# Mutating a nanobody against a Streptomyces ester cyclase

The target is an ester cyclase from Streptomyces, or possibly one domain of it: MSEQNVERNKRNFRRLQQEVIVGGDTSLVPELMGPQLRILRGGDDSFLLLGGRKVPEGRVITREQFIEMYRATVGAPAVHRRTIKEMHGEDDLVWARWTIEEEHDSDRYGVPPTGRILTIDEVAMVRFDDQGRMIEGWFMRDPVEILDQIGARVTVDPASAE

The starting binder is a nanobody of 116 residues: QVQLVESGGGLVQPGGRLRLSCAASGFTFSRYIMQWYRQSPGTERELVAAISPGGGRTDYGDSVKGRFTISRDNAKTTVYLEMNSLKPEDTATYYCSALNWDADYWGRGTQVTVSS

Folding the sequences together gives this model.
């Protein structure tokens, strides 16, 4: 039974990636996402944000907020693909890594759109409820690889390291 | 650089009103959910209001529903919070927040104090 739950959760994560995020079928969100989703972000990219900071306990959004957020971005990039490279599950957790190929079509880290096709690595640990709906996700990207591809430069100032 | 700058906080008597503003820059504002959160000392941050990227959907916390109104002006890249019928329990630091699936931005906050 727990193996069937793990396989269901892995299948549902793949459906969320491919059918909802890539494919735009938001009618699946009530089946694939709990009423609320906790989002945690790994790493520290606060140095790229003026006045912003990561909240250690993460952020909770409703599935309705997710749909509205998604609608604001649907159809904007000419290219958007996600390729799962590995996915493993245990208990109520799924760990996955994937690549994203997408057009840089909007401001990102304060950099205006360049039209370049970005390749982005992302890793996550996601937690599912007993109905196979995602309720928590820890996500991590490398912002430096994104900055490099969009033509931004990160430099180290030794004076600030004192 | 991404910035969210809140303004319009202050001291107000119970039953009074305030209007908060949050000026945003460094990201494509019209693609983000904008939210207001608040936090009192010793408590967790609490969602006050949320507004969809296009402005067509608003959501409110139960304790402020009917008294607060969130709005946005995408041309001015600004989100607002109209606060009416203010109560002492509304005293908090109010934070502007921008969210989409790629990013989680927060402002530094503005203080609202409701006291007689």
């Amino acid at each position: 039974m727990s193996e069937q739950n793990v396989e269901r959760n892995k299948r549902n994560f793949r459906r969320l990636q491919q059918e909802v995020i890539v494919g735009g079928d938001t009618s699946l969100v009530p089946e694939l996402m709990g009423p609320q989703l906790r989002i945690l972000r790994g790493g520290d990219d606060s140095f790229l944000l003026l006045g912003g900071r990561k909240v250690p306990e993460g952020r909770v959004i409703t599935r309705e907020q997710f749909i509205e957020m998604y609608r604001a971005t649907v159809g904007a990039p000419a290219v958007h693909r996600r390729t799962i490279k590995e996915m493993h599950g245990e208990d109520d957790l799924v760990w996955a890594r994937w690549t994203i190929e997408e057009e840089h079509d909007s401001d990102r880290y304060g950099v205006p759109p360049t039209g370049r096709i970005l390749t982005i690595d992302e890793v996550a640990m996601v937690r599912f409820d007993d109905q196979g709906r995602m309720i928590e996700g820890w996500f991590m990207r490398d912002p430096v690889e994104i900055l490099d591809q969009i033509g931004a430069r990160v430099t180290v100032d030794p004076a600030s390291a004192e | 650089q991404v910035q969210l700058v809140e303004s319009g906080g202050g001291l107000v008597q119970p039953g009074g009103r305030l209007r908060l503003s949050c000026a945003a820059s460094g990201f494509t504002f019209s693609r983000y959910i904008m939210q207001w959160y608040r936090q009192s000392p010793g408590t967790e941050r609490e969602l006050v209001a949320a507004i969809s990227p296009g402005g067509g959907r608003t959501d409110y916390g139960d304790s402020v529903k009917g008294r607060f109104t969130i709005s946005r002006d995408n041309a001015k890249t600004t989100v607002y919070l109209e606060m009416n019928s203010l109560k002492p329990e509304d005293t908090a630091t109010y934070y502007c927040s921008a969210l989409n699936w790629d990013a989680d931005y927060w402002g530094r906050g503005t203080q609202v104090t409701v006291s007689s």

Residues are numbered sequentially along each chain, without an antibody numbering scheme. None of these binders has been made or tested; all structures and binding effects are predictions.

The site on the target combines a helical face bearing Gln65, Glu68, Met69 and Tyr70, strands bearing Arg41, Arg59 and Ile61, and a loop around Ser106 and Arg108. In the starting model, the nanobody's first two binding loops, CDR1 and CDR2, lie mainly against the helix, while CDR3 reaches the strands and several arginines. Each candidate is compared with the parent sequence, meaning the best design up to that point.

## F27K

Is F27K a neutral change as far as binding goes? No, it is predicted to be detrimental, and the parent sequence stays.

Phe27 in CDR1 only grazes the target's Asp107. A lysine might seem a good partner for that acid, but the candidate has no reliably modelled placement. The aromatic ring may help support the shape of CDR1.

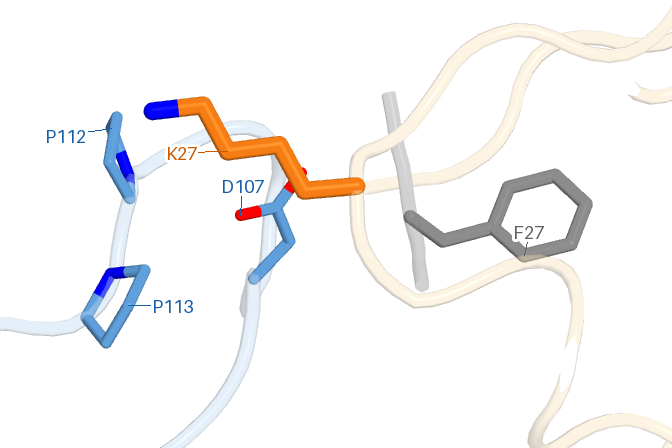
F27K laid onto the parent's pose, with the old side chain gray, the new one orange, and target Asp107, Pro112 and Pro113 blue. These views use one predicted model apiece and draw its polar contacts as dashes; the description keeps to bonds found in a majority of the models.

## I33L

Does I33L rate as positive, negative or null for affinity? Positive, by prediction, and it enters the parent sequence.

Isoleucine at this CDR1 position rests against the target's Gln65 and Met69, whereas leucine keeps only Gln65. The contacts do not explain the gain, though moving the side chain's branch away from the backbone may ease the fit.

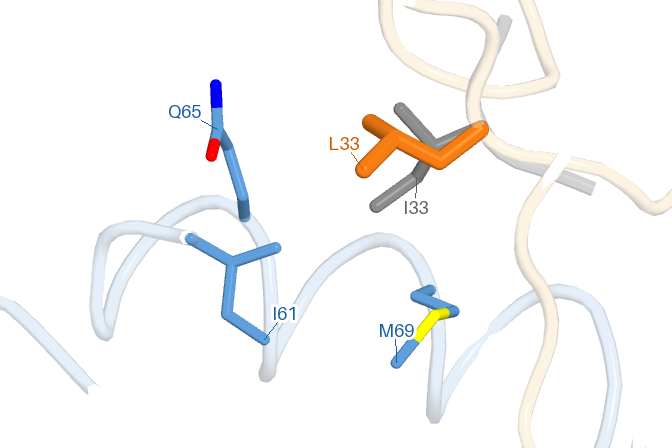
I33L beside target Ile61, Gln65 and Met69.

## S52R and A103I

Are S52R and A103I worth making together? Probably not; binding is predicted to fall sharply, and neither is kept.

In the parent, Ser52 of CDR2 sits against the target's Glu68, and Ala103 of CDR3 brushes the target's Arg41. With both enlarged, no dependable binding arrangement emerges. Crowding is plausible, but either mutation could be responsible.

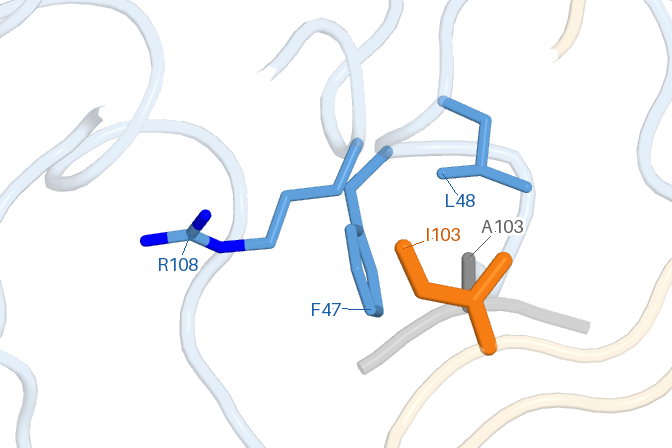
A103I with target Phe47, Leu48 and Arg108.

## N100L

Does N100L weaken or strengthen the binder's grip? It weakens the predicted grip, so the parent sequence stands.

Asparagine and leucine at this CDR3 position both lie against the target's Thr73. A polar amide gives way to a hydrocarbon with no change of partner, so the contacts leave the loss unexplained.

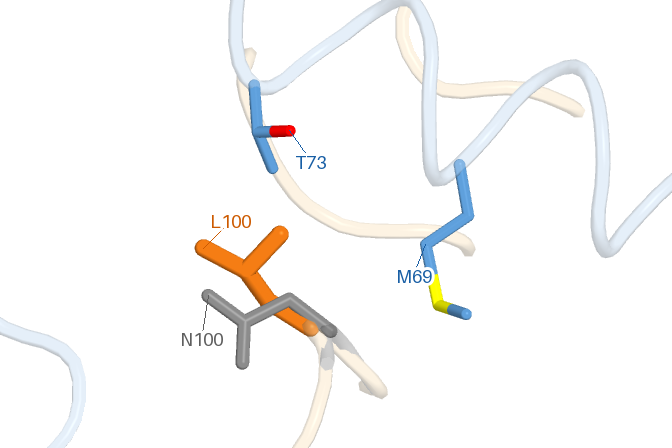
N100L near target Met69 and Thr73.

## A103V

Is A103V neutral for binding? Yes, predicted binding is about the same, and the parent keeps alanine.

Valine trades alanine's faint contact with the target's Arg41 for packing against its Tyr109. Next door, the binder's Asp104 gains a salt bridge to target Arg41 and settles against target Arg59. Added contacts need not add up to a better design.

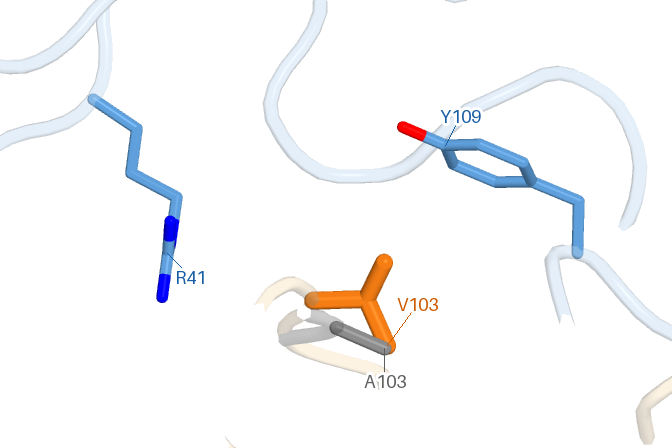
A103V with target Arg41 and Tyr109.

## G26F and L99P

Is the pairing of G26F and L99P positive, negative or null for affinity? Strongly negative in the prediction, and both are dropped.

Gly26 in CDR1 hardly reaches the target's Asp107, while Leu99 in CDR3 presses on its Arg59 and Met69. The candidate cannot be placed with confidence. Proline restricts the backbone and could distort CDR3, although its effect cannot be separated from that of the phenylalanine.

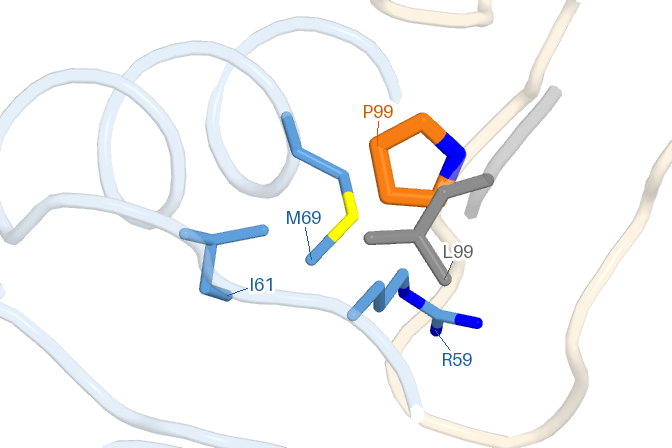
L99P beside target Arg59, Ile61 and Met69.

## D104S

Would D104S be worthwhile? Probably not; weaker binding is expected, and aspartate stays.

Asp104 in CDR3 forms a salt bridge with the target's Arg59. Serine only skims that arginine and target Asp45, and the binder's Val2 loses contact with target Leu50. The likely cost is the missing negative charge on an arginine-rich surface.

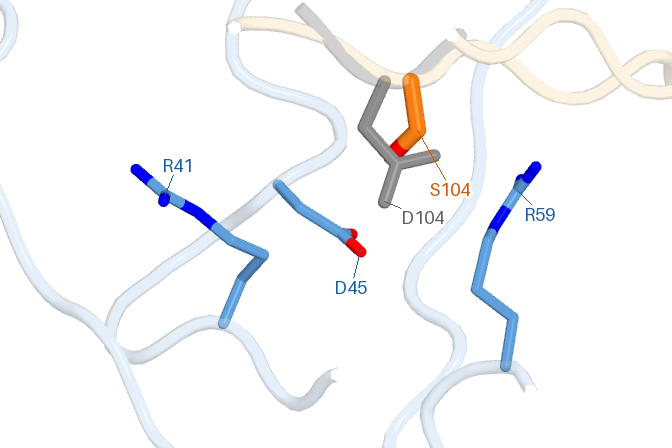
D104S with target Arg41, Asp45 and Arg59.

## L99R and A103G

Do L99R and A103G loosen or tighten the hold on the target? They greatly loosen the predicted hold, and the parent is unchanged.

The binder's Leu99 lies against target Arg59 and Met69, and its Ala103 just reaches target Arg41. No trustworthy pose results for their replacements. Arginine could be repelled by the target's Arg59, and glycine could make CDR3 too flexible, but this pair cannot distinguish the two ideas.

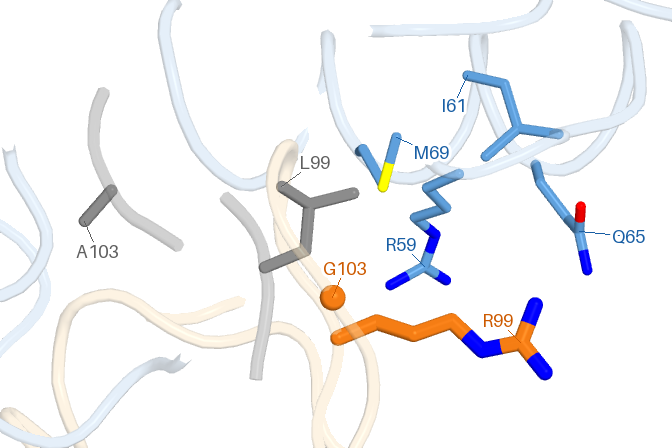
L99R and A103G with target Arg59, Ile61, Gln65 and Met69.

## L33T

Is L33T a neutral mutation? No, it is predicted to be highly detrimental to binding, so leucine remains.

The binder's Leu33 leans on Gln65 of the target helix, and with threonine the model finds no convincing placement. Isoleucine, branched like threonine, is tolerated here, so the smaller size or polar hydroxyl is a likelier cause than branching alone.

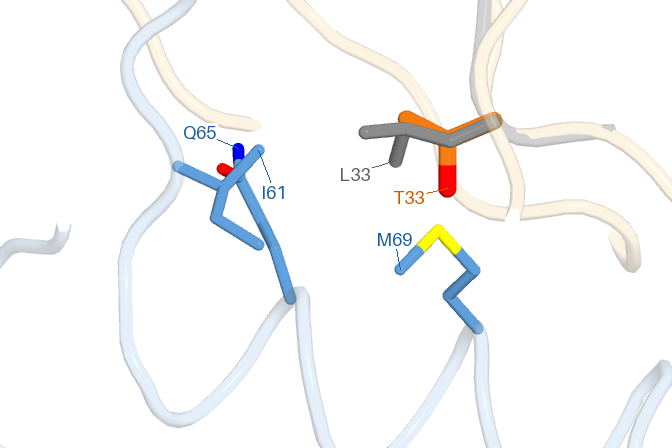
L33T laid onto the parent's pose, near target Ile61, Gln65 and Met69.

## Y32R and D104N

How do Y32R and D104N rate for affinity: positive, negative or null? The computed effect is strongly negative, and neither goes forward.

In the parent, Tyr32 of CDR1 lightly touches the target's Arg108, and Asp104 of CDR3 pairs with its Arg59. The candidate's pose is uncertain. Both mutations make the binder more positive near target arginines, which may account for their joint cost.

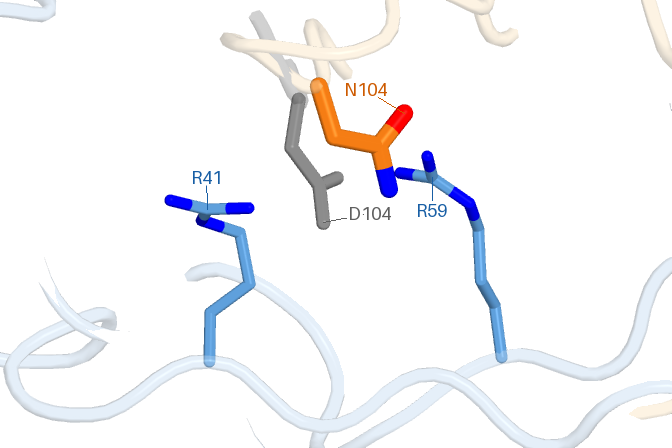
D104N beside target Arg41 and Arg59.

## Q35M and L99F

Is it worth combining Q35M with L99F? Probably, yes. A gain in binding is predicted, and both join the parent sequence.

The binder's Gln35 hydrogen-bonds to target Arg59, whereas methionine packs against it. Phenylalanine at binder position 99 keeps leucine's contacts with target Arg59 and Met69 and adds Ile39 and Ile61. The larger ring plausibly fills this hydrophobic patch better, though neither mutation is tested alone.

Elsewhere, the binder's Tyr32 gains a hydrogen bond to target Asp107, while its Tyr95 and Trp101 come to rest on target Arg53 and Met69, respectively.

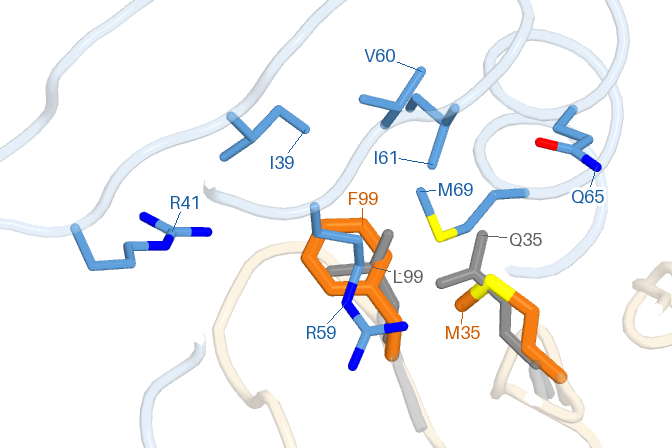
L99F and Q35M among target Ile39, Arg59, Ile61, Met69 and their neighbors.

## G26T

Does G26T weaken or strengthen the grip? It strengthens the modelled grip and is carried forward.

In this parent, the binder's Gly26 has no consistent target partner. Threonine makes only glancing contact with target Asp107, but the backbone of binder Phe27 gains a hydrogen bond to that acid. The binder's Leu33 and Tyr105 also pick up target Met69 and Leu49, respectively, while its Val2 leaves target Leu50. The benefit may be indirect, through a better positioned CDR1.

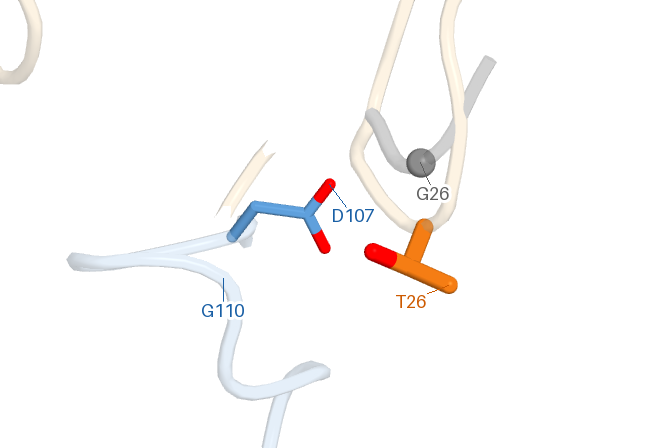
G26T near target Asp107 and Gly110.

## G55N and N100L

Taken together, are G55N and N100L neutral for binding? No, they are predicted to be beneficial, and both are adopted.

Gly55 in CDR2 has no lasting contact, but asparagine lies against the target's Glu68 and hydrogen-bonds to it. Binder position 100 stays marginal, with asparagine brushing target Arg41 and Met69, and leucine brushing Met69 and Ser106.

New hydrogen bonds also link binder Ser52 to target Glu68, binder Tyr37 to target Arg59, and binder Arg31 to the backbone of target Asp105. The binder's Arg31, Pro53 and Arg57 give up packing on target Thr73, Glu68 and Glu64, respectively. Since N100L alone is unfavorable earlier, it is tempting to credit G55N, but the parent has changed and no candidate isolates that mutation.

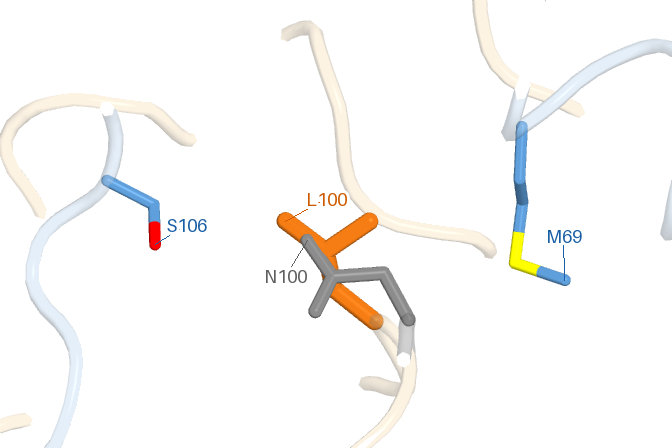
N100L with target Met69 and Ser106.

## Y32Q

Is Y32Q positive, negative or null for affinity? Negative, by prediction, so the parent keeps tyrosine.

The binder's Tyr32 hydrogen-bonds to target Asp107, which glutamine scarcely reaches. Target Glu68 also loses its hydrogen bond with binder Ser52 and its salt bridge and packing with binder Arg57. New contacts from binder Arg31 to target Ala72 and from binder Arg57 to target Glu64 apparently do not compensate.

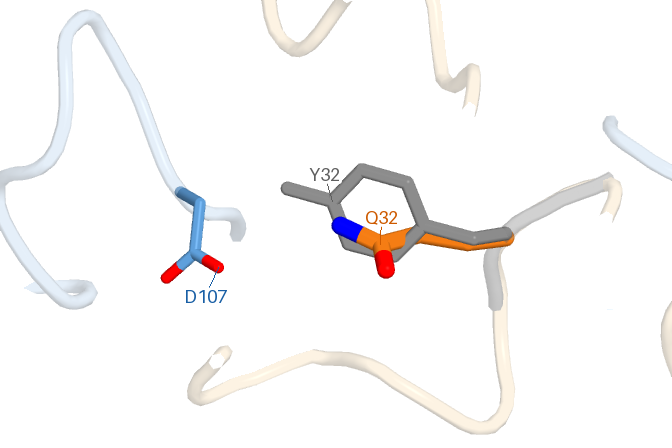
Y32Q beside target Asp107.

## Y32L

Is Y32L worth a try? Probably not; binding is predicted to fall, and the parent stands.

Leucine cannot replace tyrosine's hydrogen bond to target Asp107 and finds no stable partner. The bond from binder Asn55 to target Glu68 disappears too. Together with the glutamine result, this suggests that the position needs both tyrosine's reach and its hydroxyl.

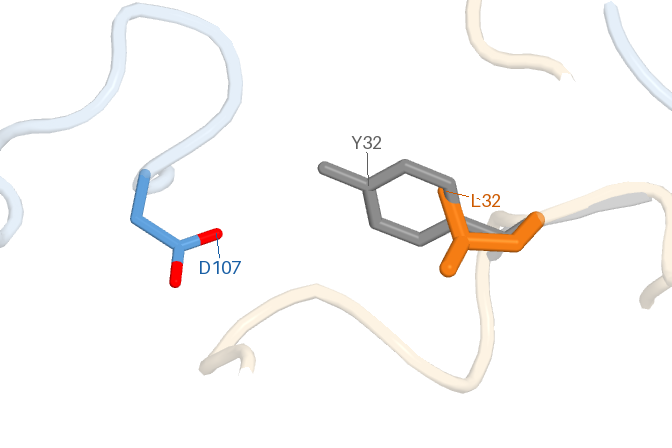
Y32L beside target Asp107.

## L33E and A103L

Do L33E and A103L weaken or strengthen the binder's hold? They are predicted to weaken it greatly, and neither is retained.

Glutamate at binder position 33 keeps leucine's contacts with target Gln65 and Met69 and adds a hydrogen bond to Gln65. Leucine at binder position 103 meets target Arg108, where alanine has no regular partner. However, the binder's Tyr32, Tyr37 and Ser52 lose their hydrogen bonds to target Asp107, Arg59 and Glu68, respectively. A partly buried charge, extra bulk in CDR3, or both may shift the wider interface.

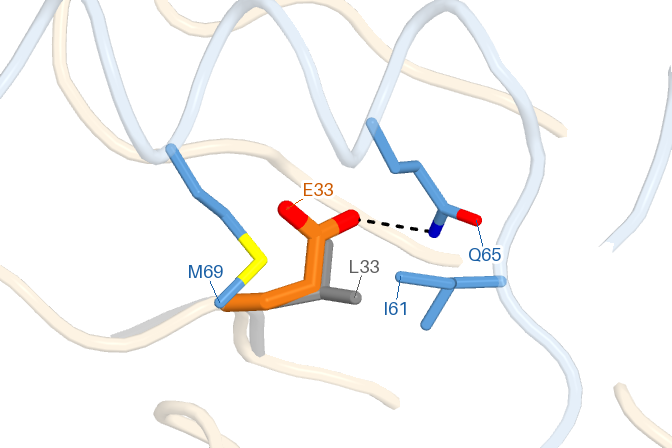
L33E with target Ile61, Gln65 and Met69.

## The resulting design and what the target wants

The best design carries G26T, I33L, Q35M, G55N, L99F and N100L: QVQLVESGGGLVQPGGRLRLSCAASTFTFSRYLMMWYRQSPGTERELVAAISPGNGRTDYGDSVKGRFTISRDNAKTTVYLEMNSLKPEDTATYYCSAFLWDADYWGRGTQVTVSS

It is predicted to bind far better than the starting nanobody, and its interface is modelled with confidence.

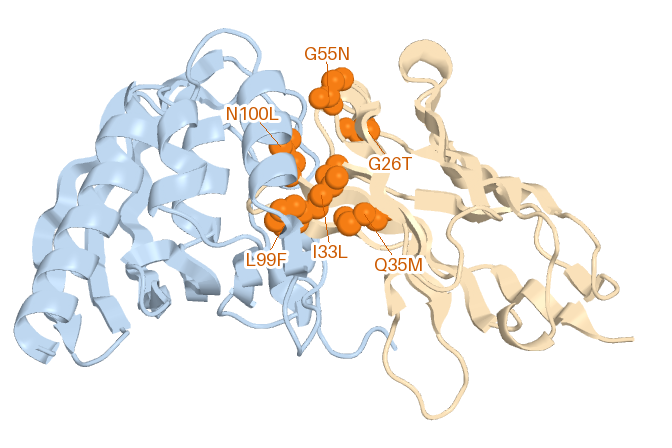
The whole final complex, with the target pale blue, the binder pale orange, and side chains that differ from the start as orange spheres.

The predictions favor hydrophobic side chains around the target's Met69. The binder's Phe99 extends to target Ile39 and Ile61, its Trp101 lies against target Phe66 and Tyr70, and its Leu33 covers target Gln65.

They also favor acidic CDR3 residues facing the target's arginines, with binder Asp104 paired to Arg59 and binder Asp102 to Arg108 and Arg141. Target Arg59 is further held by hydrogen bonds from the binder's Tyr37 and Ser97 and by packing from its Met35 and Trp106.

The target's acids are best met by hydrogen-bond donors. In the final model, target Asp107 bonds to Thr26, Thr28, Tyr32 and the Phe27 backbone of CDR1. Target Glu68 bonds to Ser52 and Asn55 of CDR2 and forms a salt bridge with that loop's Arg57.

On the binder, the predictions argue against lysine at 27, glutamine or leucine at 32, threonine at 33, and loss of the charge at 104. Proline or arginine at 99, arginine at 32 or 52, and glutamate at 33 are suspect, although each appears only alongside another mutation. Valine at 103 brings no predicted gain. Overall, the predictions favor a well-filled hydrophobic center that leaves the surrounding hydrogen bonds and salt bridges intact.